Q: How does a small protein grip a surface that mixes greasy valines and tryptophans with positively charged arginines and exposed backbone? That is the problem at this site on a GRAM domain-containing protein from Leucobacter.

The target sequence, possibly one domain of the protein: MPHANAAFPLIRKRANATLRADKLGDFSRTRDGMIWVGGWIELGTDRLMFSANRVNRVVNKPVLGESYATMMDFGVSLDGDFEIRVHPTFVTRTIELVLSDGTQIGFRCWGSRRLAKEIAARQQRLTE

The starting binder, a 63-residue minibinder: MRKFTEEEVYEAYDFFRDSDPENKKEILEKVLKHEDTPEGKELFKALEKETPEFAELIKRFSA

Predicted starting complex, target first:
Amino acid sequence: MPHANAAFPLIRKRANATLRADKLGDFSRTRDGMIWVGGWIELGTDRLMFSANRVNRVVNKPVLGESYATMMDFGVSLDGDFEIRVHPTFVTRTIELVLSDGTQIGFRCWGSRRLAKEIAARQQRLTE
Amino acid sequence: MRKFTEEEVYEAYDFFRDSDPENKKEILEKVLKHEDTPEGKELFKALEKETPEFAELIKRFSA
């Protein structure tokens, strides 16, 4: 669980997450060519964390192979150099983070535009 | 394998209900892929006990 305080309270959201990175190897694809894992986003003062729920840890194990450990638990430092994109098409619930090394993280959750704004605000606070 | 708790099963159903239609379908497919594994059998027992509506949705999806 990341740090939080009254000025930057913990934000916890149910989400489906996916991660595309050459360093993590190929993800097995579903209908849209990505595998989405269900769990929780936790946004704190300095980090955004994703943790898969128990059922998703069980059902995704054979599909994810080498990527399993990373997809079950991963984090992004908010003082990092990443770009935030909100998907402008018919799916308005998708946030994409593009890391400086080219890694792409996707989140689908309710209130994604509001969450994306909060991520950006906390990132901006840490980078000036 | 450790049995699923009531809370874990309810969380999975909440997650399913909050997912968009494409992700809902993906979740159902993944659960069904496990129907014959020990893990899947334990999951389905827990679903039938704690969230019978969710268990029924999964069964109808496979029909």

A: Nonpolar patches generally call for close packing, while charges and backbone groups need polar partners when buried. Every structure and every effect on binding here comes from computation, not experiment. Each trial modifies the best design so far, the incumbent, and is compared with it.

Q: The first trial is Phe4Gln + Glu26Thr. The binder's Phe4, in the opening loop, packs against the target's Arg54, Val55 and Val58, while Glu26 in helix 2 only grazes target residues Thr30, Met34, Ile35 and Trp36. What happens?

A: Predicted binding is greatly reduced, and the variant cannot be placed reliably. Removing an aromatic ring from the valines is a plausible cause, but the two substitutions cannot be separated.

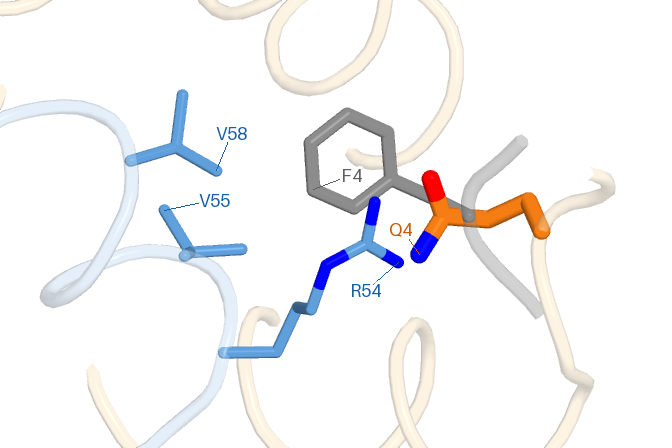
Phe4Gln laid onto the incumbent's pose near Arg54, Val55 and Val58, with the old side chain gray, the new one orange and target residues blue. Only one of the repeated predictions is pictured each time, with dashes for its possible hydrogen bonds; the text follows the consensus of the predictions, so the two can differ.

Q: What about Glu22Thr? This helix 2 glutamate sits near a like charge, the target's Asp32.

A: The variant comes out far behind in the prediction, with an uncertain pose. Relieving repulsion would ordinarily help, so the starting contacts do not explain this.

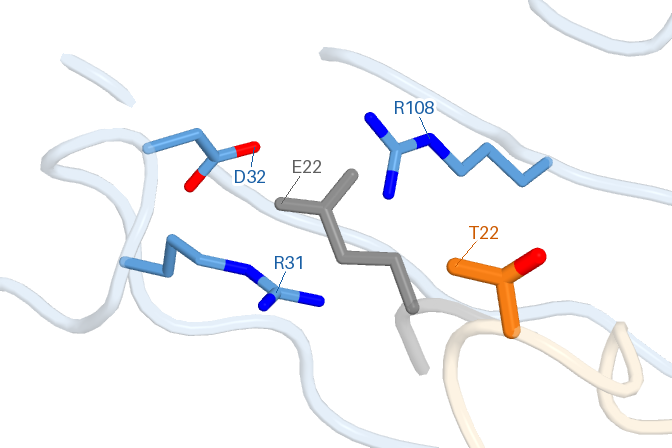
Glu22Thr laid onto the incumbent's pose near target Arg31, Asp32 and Arg108.

Q: Asp20, in the loop between the binder's first two helices, forms a salt bridge with the target's Arg108. How does Asp20His fare?

A: It is predicted to bind more weakly, and no dependable arrangement emerges. Histidine lacks the negative charge, which probably costs it the pairing with arginine.

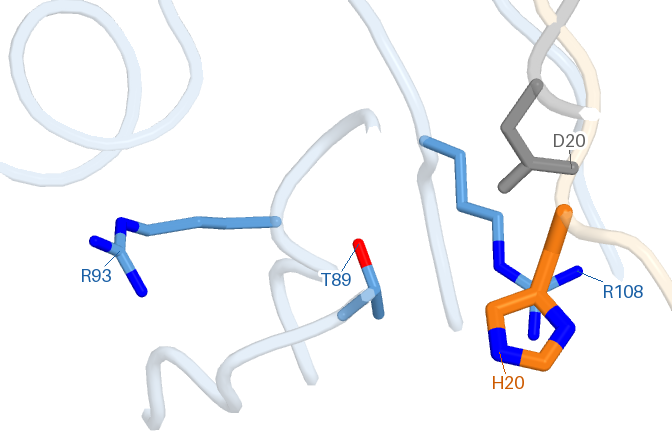
Asp20His with target Thr89, Arg93 and Arg108.

Q: Asp20Asn + Lys30Gln changes that aspartate along with a helix 2 lysine. Lys30 hydrogen-bonds to the target's Trp36 backbone and Asn60, and packs against Val59 and Asn60. What is the result?

A: Predicted binding is reduced, and the pose is doubtful. Both amides can form hydrogen bonds but neither is charged, so either lost charge could be responsible.

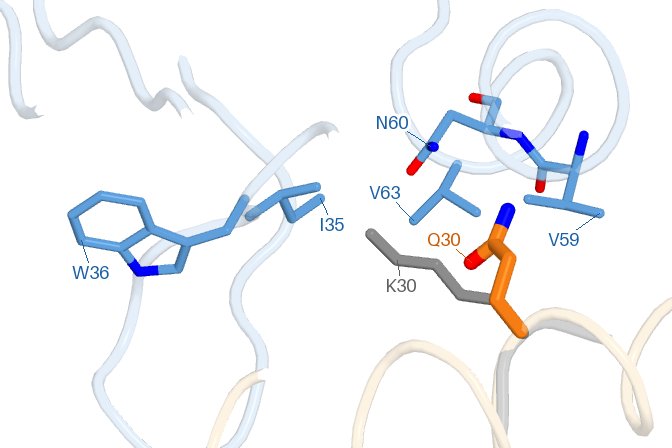
Lys30Gln laid onto the incumbent's pose near target Trp36, Val59 and Asn60.

Q: In helix 1, Glu8 lies against the target's Arg54 and forms a salt bridge with it. What does Glu8Trp do?

A: The prediction puts it far behind, without a trustworthy pose. Tryptophan can stack on arginine, but its large ring may not fit beside this target helix.

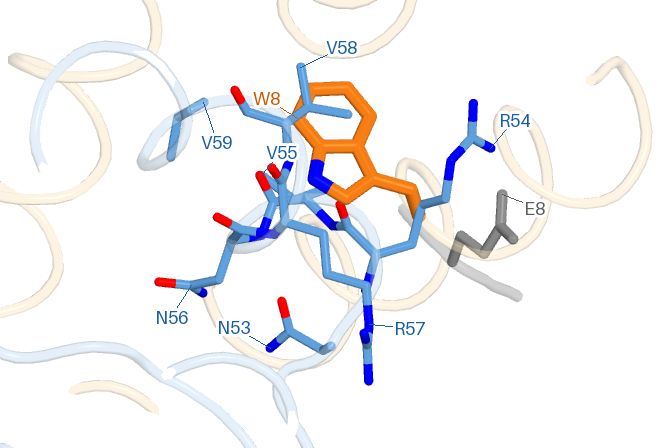
Glu8Trp laid onto the incumbent's pose near target Arg54, Val55 and Val58.

Q: And Lys30Met alone, at the lysine that reaches the target's Trp36, Val59 and Asn60?

A: It is predicted to bind much more weakly, and its placement is uncertain. Methionine keeps a long nonpolar chain but cannot donate hydrogen bonds, suggesting that lysine's charged tip matters.

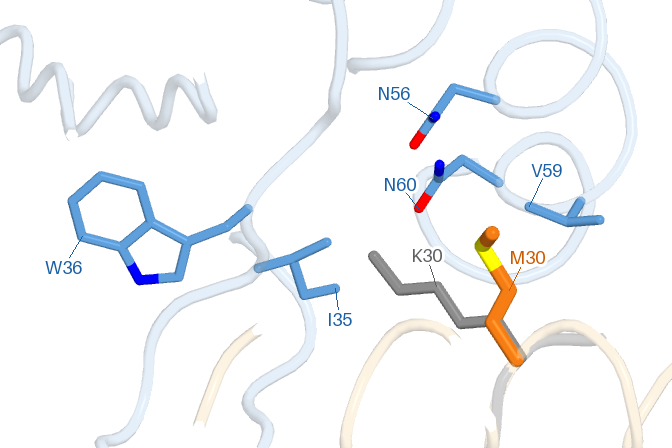
Lys30Met laid onto the incumbent's pose near target Trp36, Val59 and Asn60.

Q: Asn23 in helix 2 touches the target's Asn16 and hydrogen-bonds to Arg108. What comes of Asn23Ile?

A: Predicted binding is greatly improved, and this becomes the incumbent. Ile23 gives up the hydrogen bond and packs against Asn16, Trp36 and Arg108. The binder's Glu26 gains packing on Ile35 and a hydrogen bond to the Trp36 backbone, while its Glu11 loses contact with Asn53. A branched side chain may seat helix 2 more snugly.

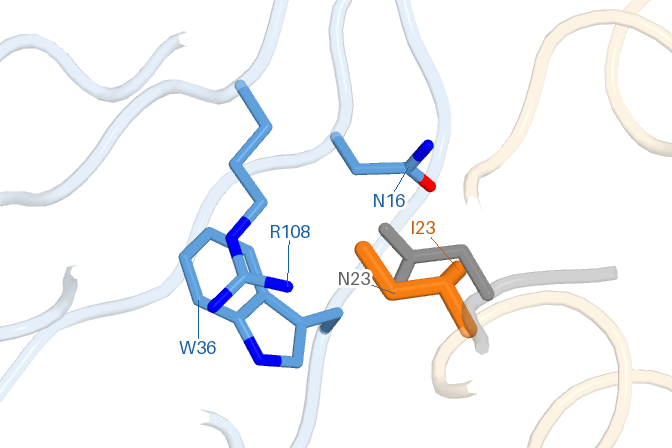
Asn23Ile with target Asn16, Trp36 and Arg108.

Q: Further along helix 2, His34 hydrogen-bonds to the backbone of the target's Val59 and rests on Val59 and Pro62. How does His34Ile compare?

A: It comes out far ahead in the prediction and is carried forward. Ile34 packs on the same residues without the hydrogen bond. Valine and proline offer mostly hydrocarbon, which probably suits isoleucine better than a polar ring.

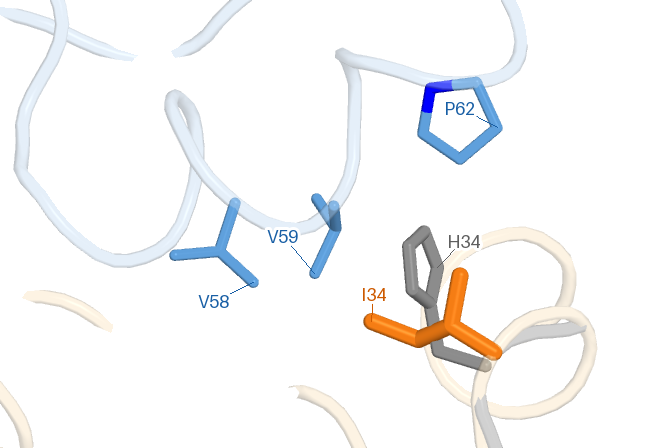
His34Ile with target Val58, Val59 and Pro62.

Q: Next is Phe15Asn + Glu26Gln. Phe15 in helix 1 now lies on the target's Arg14, Gly38, Gly39 and Trp40. Glu26 packs on Ile35 and Trp36 and hydrogen-bonds to the Trp36 backbone. What follows?

A: The pair is predicted to bind more tightly, and both substitutions join the incumbent. Asn15 hydrogen-bonds to the target's Asn16 and Asn56. Gln26 bonds to the backbone of Met34 and Trp36 and still touches Ile35, while the binder's Asp18 loses a backbone hydrogen bond to Arg93. Amides both donate and accept hydrogen bonds, which may suit these polar partners, though neither substitution can be credited alone.

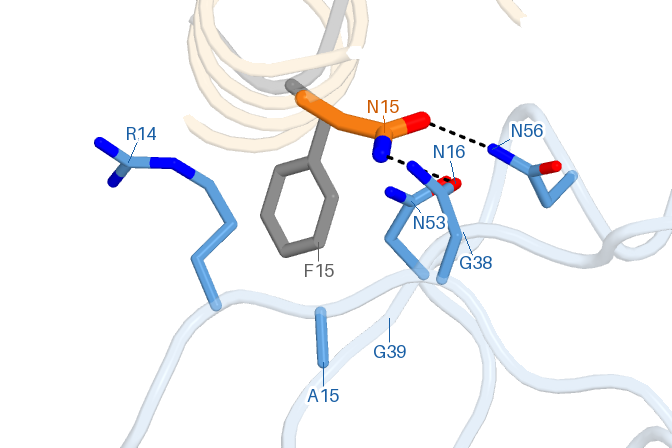
Phe15Asn with target Arg14, Asn16, Gly38 and Asn56.

Q: Leu43 in helix 3 packs against the target's Val55. What is the effect of Leu43Phe?

A: Predicted binding is essentially unchanged, so leucine stays. Phenylalanine touches the same valine, and its extra bulk apparently adds nothing.

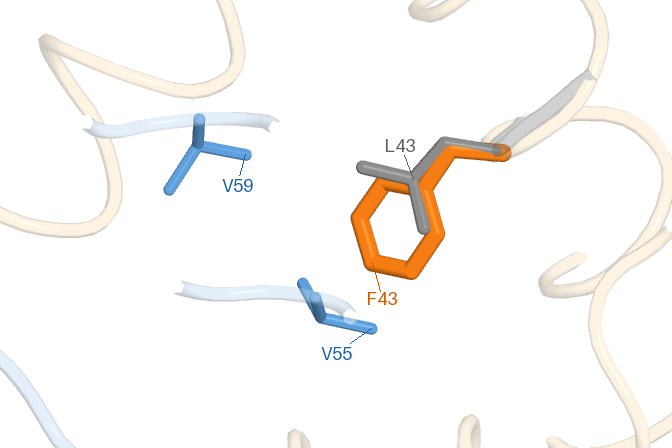
Leu43Phe with target Val55 and Val59.

Q: Also in helix 3, Glu39 rests against the target's Val58. What about Glu39Lys?

A: Predicted binding falls steeply, and the pose becomes unreliable. The valine contact does not explain this. Repulsion from the target's nearby Lys61 is one possibility.

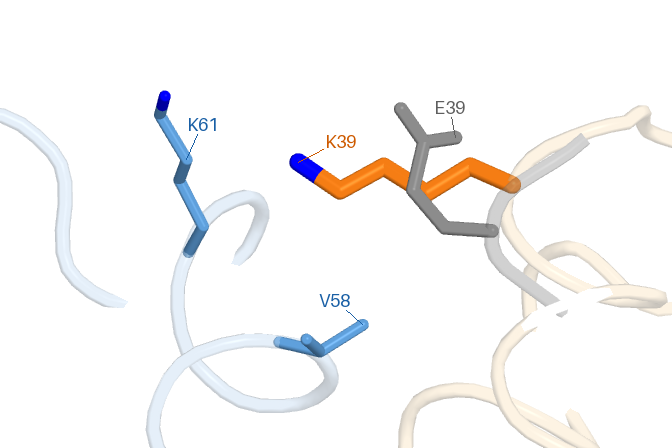
Glu39Lys laid onto the incumbent's pose near target Val58 and Lys61.

Q: Glu8Asp + Ile23Thr shortens the glutamate paired with the target's Arg54 and replaces the isoleucine now packed on Asn16 and Trp36. Where does it land?

A: It is about level in the prediction, and the incumbent stands. Asp8 touches Arg54 without a salt bridge. Thr23 keeps the Asn16 contact, loses Trp36 and hydrogen-bonds to Arg108, while the binder's Asp18 gains packing on Arg14. Unless opposing effects cancel, the Arg54 salt bridge seems dispensable, and the branched shape shared by threonine and isoleucine may matter more than greasiness.

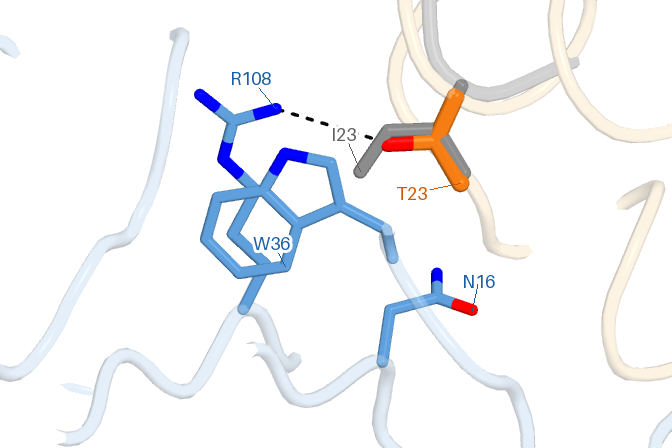
Ile23Thr with target Asn16, Trp36 and Arg108.

Q: In the opening loop, the binder's Arg2 packs on the target's Arg54 despite their like charges, and hydrogen-bonds to it through the backbone. What does Arg2His do?

A: Predicted binding hardly moves, and the substitution is not kept. His2 only brushes Arg54, so these contacts may contribute little, or their loss may be offset by reduced repulsion.

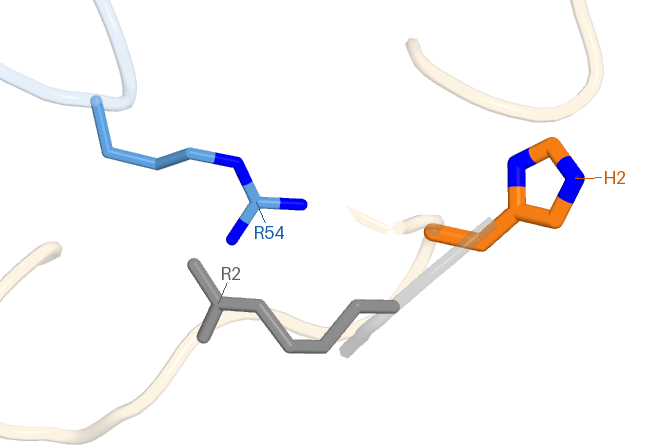
Arg2His with target Arg54.

Q: And Arg2Lys, keeping a positive charge against the target's Arg54?

A: The prediction is about the same, so arginine remains. Lys2 retains the packing and the backbone hydrogen bond. This position appears tolerant.

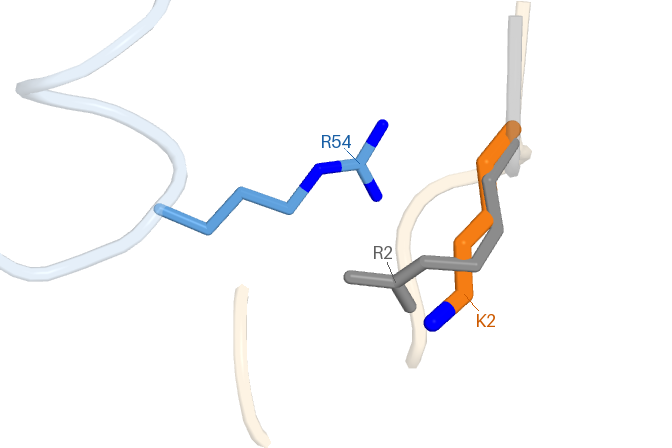
Arg2Lys with target Arg54.

Q: Lys30Glu reverses the charge that meets the target's Trp36 backbone and Asn60, beside Val59. How does it fare?

A: It is predicted to bind far more weakly, with no credible pose. A carboxylate cannot donate a hydrogen bond to a backbone carbonyl. Together with the methionine and glutamine variants, this suggests a need for a long, positively charged donor.

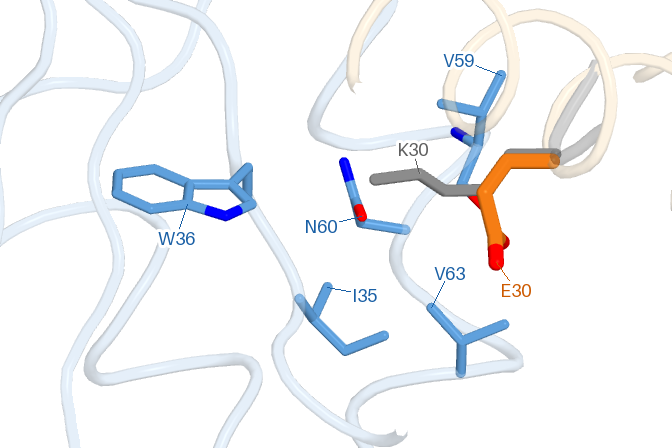
Lys30Glu laid onto the incumbent's pose near target Trp36, Val59 and Asn60.

Q: Asp14 in the binder's helix 1 packs against the target's Arg14 and forms a salt bridge with it. What about Asp14Glu?

A: Predicted binding is much as before, and aspartate stays. Glu14 keeps both interactions, while the binder's Arg17 comes near the like charge of Arg14. Either acid seems able to reach this flexible partner.

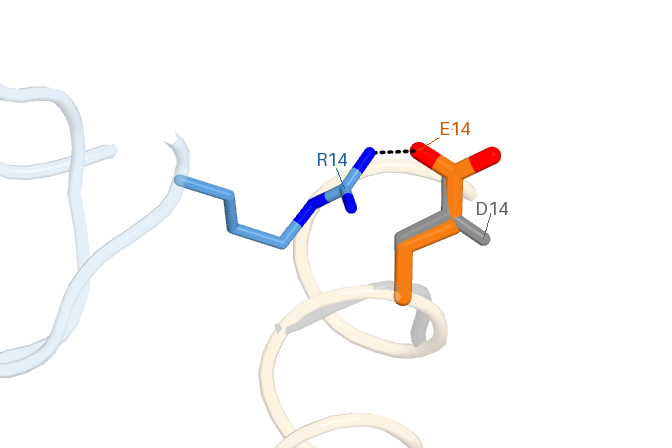
Asp14Glu with target Arg14.

Q: The backbone of Lys3, in the binder's opening loop, hydrogen-bonds to the target's Arg54. What happens with Lys3Glu?

A: The prediction shows no real difference, and the substitution is left out. Glu3 keeps the bond, presumably because a backbone interaction depends little on the side chain.

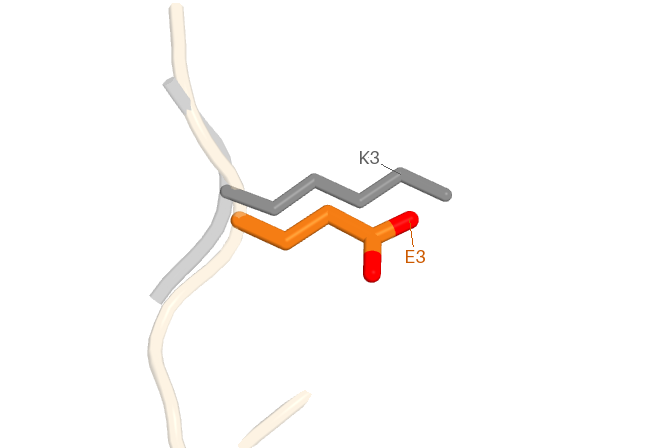
Lys3Glu, with no target residue close enough to be drawn.

Q: Which design is best overall?

A: The one carrying Phe15Asn + Asn23Ile + Glu26Gln + His34Ile. It has a confidently modelled interface and is predicted to bind much more tightly than the start.

Its sequence is: MRKFTEEEVYEAYDNFRDSDPEIKKQILEKVLKIEDTPEGKELFKALEKETPEFAELIKRFSA

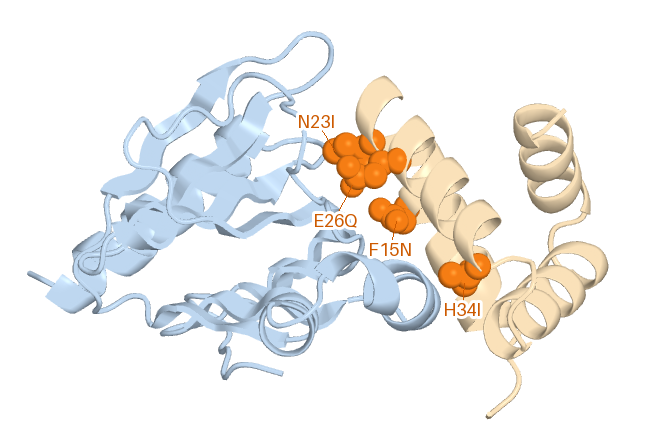
The final complex, with the target pale blue, the binder pale orange and side chains that differ from the start as orange spheres.

Q: What does this target want from a binder?

A: The predictions favor nonpolar cover for the target's helical valines: the binder's Phe4, Ala12 and leucine or phenylalanine at position 43 around Val55, and Ile34 on Val59. Beside the target's Asn16 they favor a branched residue at position 23, isoleucine or perhaps threonine. Lys30 supplies a charged donor for the Trp36 backbone and Asn60, and the amides Asn15 and Gln26, favored as a pair, meet the target's asparagines and exposed backbone.

Acids face the target's arginines, with Asp14 and Asp18 at Arg14, and Asp20 and Glu22 at Arg108. In the final model Glu22 forms a salt bridge there and hydrogen-bonds to the target's Thr30, which may explain its sensitivity.

The predictions argue against replacing Lys30, removing the acids at positions 20 and 22, or placing a bulky ring at position 8 or a positive charge at 39. Losing Phe4 is also suspect, though it is never changed alone. Binder positions 2 and 3 appear to leave room for choice.